# An antibody Fv against a heavy-metal-associated domain

A helical glutamine, ringed in the starting model by residues from both antibody chains, marked the site on the target, a heavy-metal-associated domain-containing protein from Armatimonadota. All structures were computed, and each mutation's effect was inferred from a predicted interface score rather than measured.

Target sequence: MATETVAFVAPDIHCDGCATSIRRSLGKMAGVQAVDVHVGDRTVTVSFDPGVISPASLRERLEQAGFPAE

Starting Fv: VH: EVKLVESGGGLVKPGGSLKLSCTASGITFSSRTMSWVRQIPEKRLEWVASITPDGNIYYPDSVKGRFTISRDNVRNILYLQMSSLRSEDTALYYCARGFTFSYWGQGTLVTVSS VL: DIVMTQAAFSNPVTLGTSASISCRSTKSVEDDDVITFLYWYLQKPGQSPQLLIYQVSMLASGVPDRFSSSGSGTDFTLRISRVEAEDVGVYYCAQGLNYRWTFGGGTKLEIK

Numbering is sequential along each chain. The glutamine, target Q64, shared its helix with E60, R61 and E63. Each variant was built on and compared with the best design so far, termed the reference.

## The CDR3 loops and the central helix

Variant 1, heavy-chain S31→A/T33→D with light-chain Y99→V, scored far below the starting design. No reliable pose emerged. Valine could not retain the tyrosine's hydrogen bonds to target E60 and Q64, and aspartate may have repelled target E63, the threonine's former partner, but neither effect was isolated.

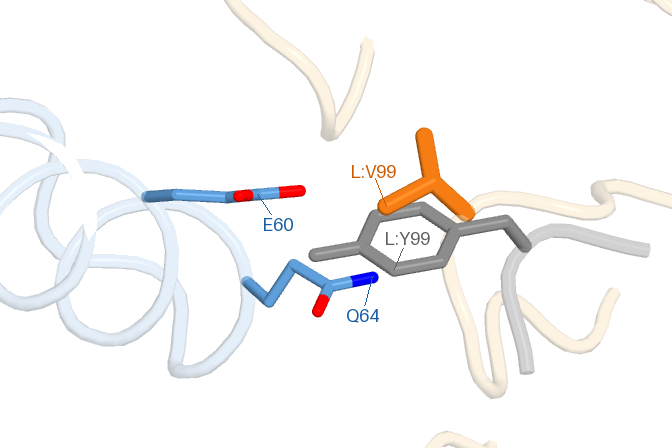
Light-chain Y99→V beside target E60 and Q64, with the old side chain gray, the new one orange and target residues blue. Each close-up shows one of several predicted models, with close polar atoms joined by dashes; only those that persist from model to model count as bonds in the text.

Variant 2, heavy-chain F99→H with light-chain Y99→F, was predicted to bind worse. Histidine kept only the packing against target E63, while the light-chain phenylalanine still lay against target E60 and Q64 without hydrogen bonding to them. Either loss could have contributed.

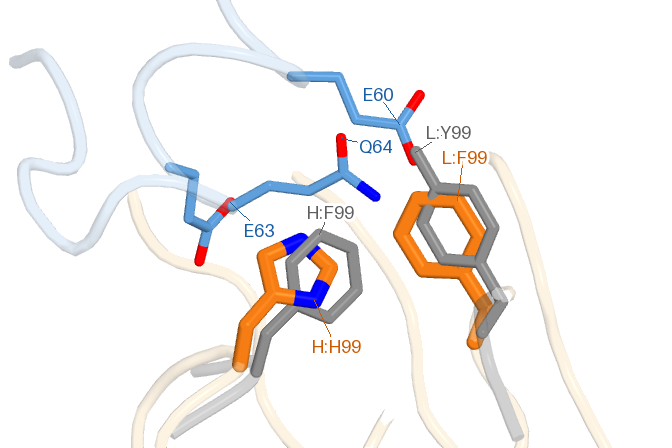
Heavy-chain F99→H and light-chain Y99→F with target E60, E63 and Q64.

Variant 3, heavy-chain F99→Y, had higher predicted affinity and became the reference. Tyrosine preserved the backbone hydrogen bond to target E63 and the packing against E63 and Q64, though not E60. Heavy-chain R32 and T33 gained hydrogen bonds while heavy-chain N56 lost its own, suggesting an adjustment of the pose.

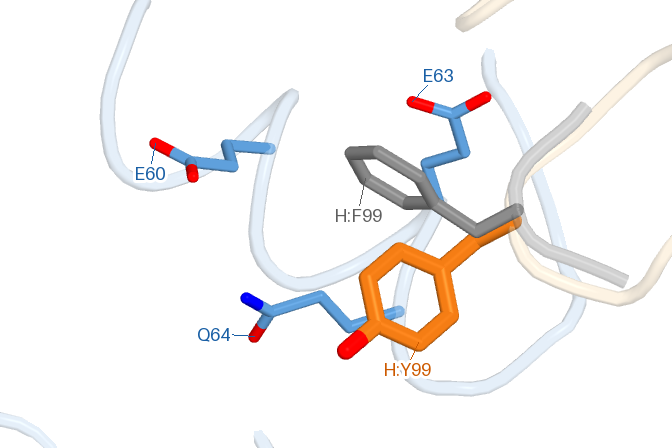
Heavy-chain F99→Y with target E60, E63 and Q64.

## The loops flanking the helix

Variant 4, light-chain I35→Y, was strongly disfavored by the calculation. Isoleucine had nestled among target S25, R61, Q64 and A65. Tyrosine hydrogen bonded to target S21 but left Q64, and light-chain Y54 and Q55 lost contacts, as though the ring were too bulky for this niche.

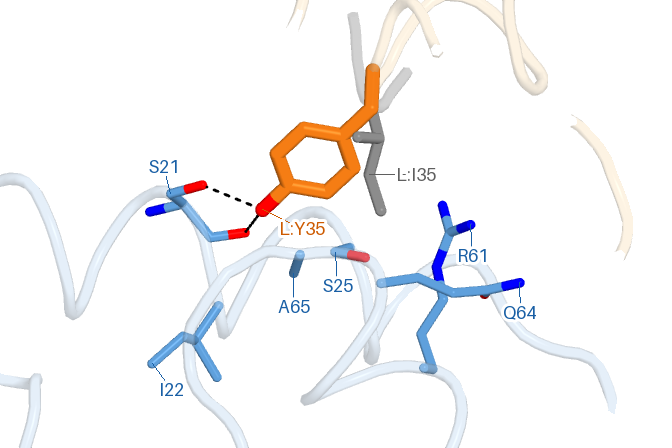
Light-chain I35→Y among target S21, S25, R61, Q64 and A65.

Variant 5, heavy-chain T100→L with light-chain L59→W, scored below the reference. Leucine pressed more closely against target G66, but tryptophan lost a marginal contact with target H14. Light-chain Y54 and M58 also parted from target F67 and C18, respectively.

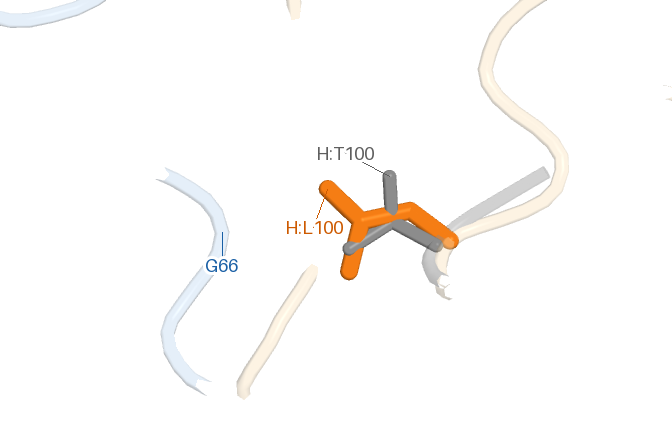
Heavy-chain T100→L beside target G66.

Predicted affinity was lower for variant 6, heavy-chain P53→G. The CDR-H2 proline had only grazed target E63, and glycine made no stable contact. Heavy-chain D54 now approached the like-charged target E60, so proline's rigidity may have kept these carboxylates apart.

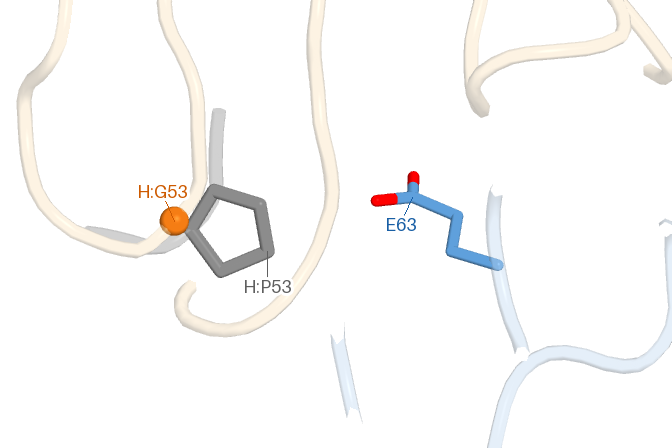
Heavy-chain P53→G near target E63.

## CDR-H1, CDR-L1 and the neighboring framework

Variant 7, heavy-chain R32→Q with light-chain D33→G, was superior by the score, and both mutations were carried forward. Glutamine stayed against target P68, the hydrogen bond to the target A69 backbone passed to heavy-chain S31, and heavy-chain R97 gained a salt bridge with target D12. Glycine replaced a by then loosely engaged aspartate and bonded through its backbone to target R61. Neither mutation was tested alone.

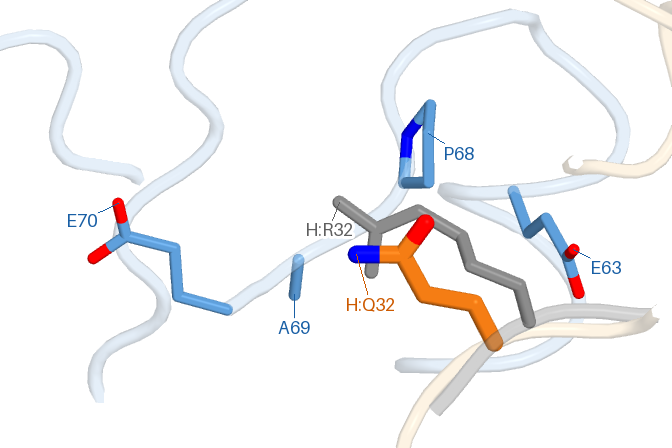
Heavy-chain R32→Q with target E63, P68, A69 and E70.

Variant 8, light-chain G33→L/Y39→D/Y54→P, was predicted to bind far worse. Leucine retained the backbone bond to target R61, whereas aspartate lost a faint contact with target Q64. Proline removed the framework tyrosine's packing across target A65, G66 and F67, a plausible but unisolated cause.

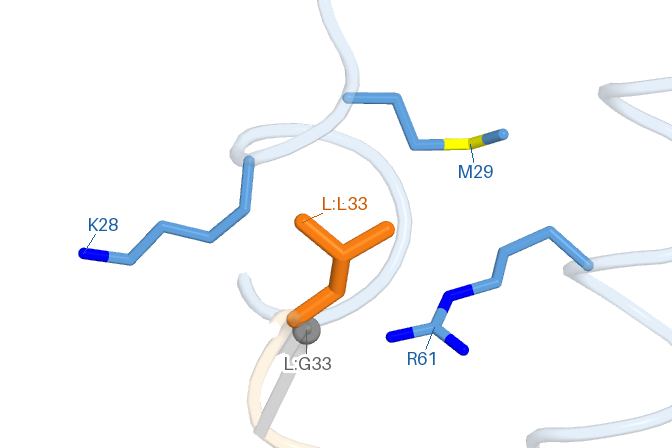
Light-chain G33→L with target K28, M29 and R61.

Variant 9, heavy-chain T33→L, scored about level with the reference and was not retained. Leucine kept the backbone hydrogen bond to target E63 and traded the side-chain bond for packing, suggesting that the hydroxyl was dispensable.

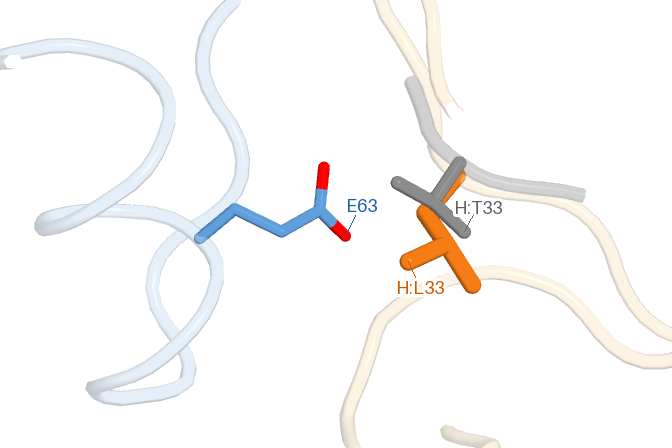
Heavy-chain T33→L beside target E63.

## The light-chain loops and CDR-H3

The calculation disfavored variant 10, light-chain Q55→W/S61→L. Tryptophan lay against target S21, S25 and A65, and leucine against target H14. This added packing apparently did not compensate for losing glutamine's hydrogen bonds to target S21 and the A65 backbone.

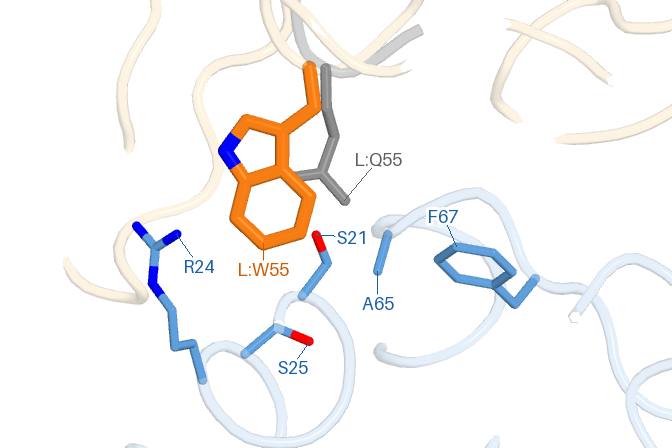
Light-chain Q55→W with target S21, R24, S25, A65 and F67.

Variant 11, heavy-chain T100→M with light-chain D31→S, had lower predicted affinity. Methionine reached target G66, but target R61 lost both its salt bridge to the aspartate and its hydrogen bond to light-chain G33. Neutral serine was probably a poor partner for this arginine.

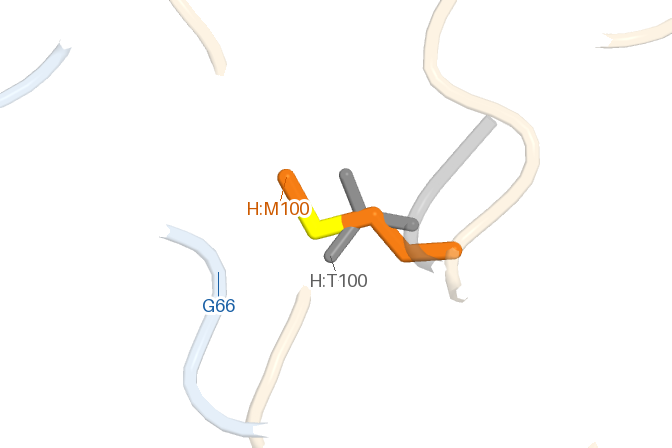
Heavy-chain T100→M beside target G66.

Variant 12, the heavy-chain reversion Y99→F, was inferior by the score, in agreement with variant 3. Phenylalanine regained contact with target E60 but lost the backbone hydrogen bond to E63. Because phenylalanine had made that bond in the starting design, the contacts did not fully explain the preference.

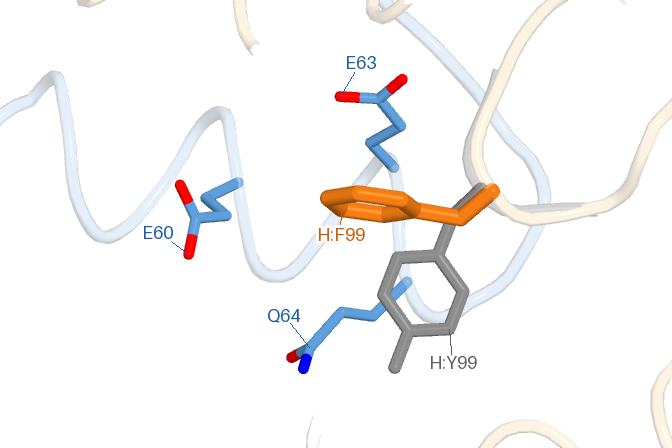
Heavy-chain Y99→F with target E60, E63 and Q64.

Variant 13, light-chain Y54→F/L59→Y, left predicted affinity essentially unchanged, and the reference stood. Phenylalanine covered target A65, G66 and F67 as before, implying that the ring mattered more than its hydroxyl. The new tyrosine's backbone bonded to target H14, with no evident net benefit.

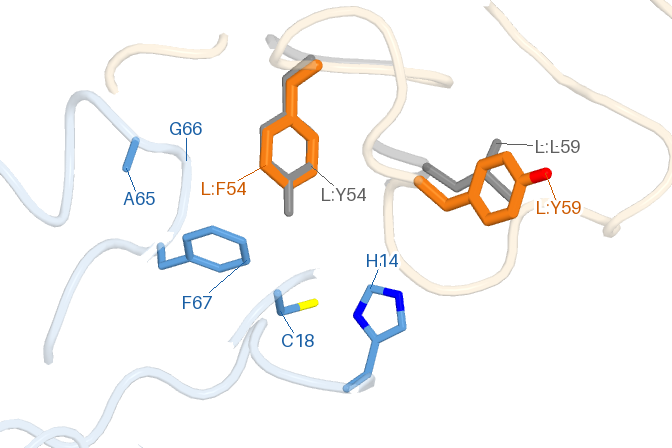
Light-chain Y54→F/L59→Y with target H14, C18, A65, G66 and F67.

Variant 14, heavy-chain T100→P, was predicted to bind worse. Like threonine, proline only brushed target G66, but the adjacent heavy-chain Y99 lost its backbone hydrogen bond to target E63. Proline's restricted geometry may have distorted CDR-H3.

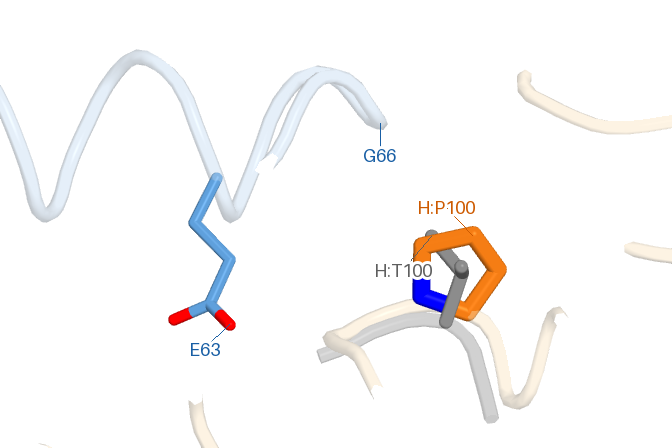
Heavy-chain T100→P with target E63 and G66.

## The rim of the interface

Variant 15, heavy-chain S31→D/Q32→R with light-chain M58→I, scored far below the reference. Aspartate lay against target R59, arginine left target P68 and took over the bond to the A69 backbone, and isoleucine lost methionine's contact with target C18. The salt bridge from heavy-chain R97 to target D12 and the bond from light-chain G33 to target R61 also disappeared, suggesting a shifted pose.

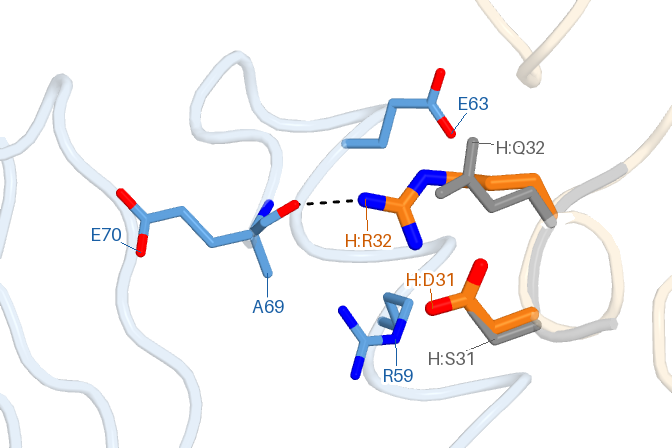
Heavy-chain S31→D/Q32→R with target R59, E63, A69 and E70, the old binder superposed on the new pose.

Variant 16, light-chain V34→G/V56→A/M58→I, scored above the reference and replaced it. Glycine exchanged valine's packing against target R24 and K28 for a backbone hydrogen bond to R24. Light-chain position 56 made no stable contact before or after, isoleucine only skimmed target C18 and its surroundings, and light-chain L59 gained a backbone bond to target H14. These new bonds may explain the gain, although no single mutation could be credited.

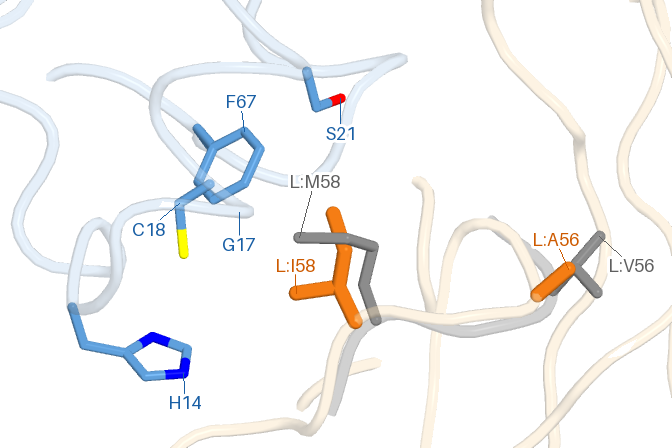
Light-chain V56→A/M58→I with target H14, G17, C18, S21 and F67.

## The whole interface

Variant 16 was the best design overall and was predicted to bind far better than the start. It carried heavy-chain R32→Q/F99→Y and light-chain D33→G/V34→G/V56→A/M58→I.

Final Fv: VH: EVKLVESGGGLVKPGGSLKLSCTASGITFSSQTMSWVRQIPEKRLEWVASITPDGNIYYPDSVKGRFTISRDNVRNILYLQMSSLRSEDTALYYCARGYTFSYWGQGTLVTVSS VL: DIVMTQAAFSNPVTLGTSASISCRSTKSVEDDGGITFLYWYLQKPGQSPQLLIYQASILASGVPDRFSSSGSGTDFTLRISRVEAEDVGVYYCAQGLNYRWTFGGGTKLEIK

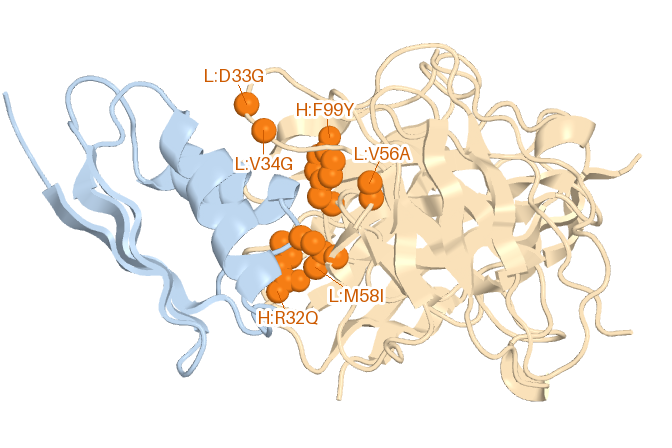
The final complex, with the target pale blue, the binder pale orange and side chains that differ from the start as orange spheres.

At the central helix, the predictions favored tyrosine at heavy-chain 99, lying against target E63 and Q64, and compact isoleucine at light-chain 35. Combined mutations suggested further preferences on the light chain: a hydrogen-bonding tyrosine at 99 for target E60 and Q64, a carboxylate at 31 for target R61, an aromatic ring at 54 over target G66 and F67, and glutamine at 55 for target S21 and A65. At the rim, the favored designs carried glutamine at heavy-chain 32 and glycines at light-chain 33 and 34, whose backbones engaged target R61 and R24.

The predictions argued against bulky aromatics at light-chain 35 or 55, glycine at heavy-chain 53 and proline at heavy-chain 100. Less certainly, they also disfavored larger hydrophobic residues at heavy-chain 100 and new acidic residues in CDR-H1, which faced an already acidic part of the target.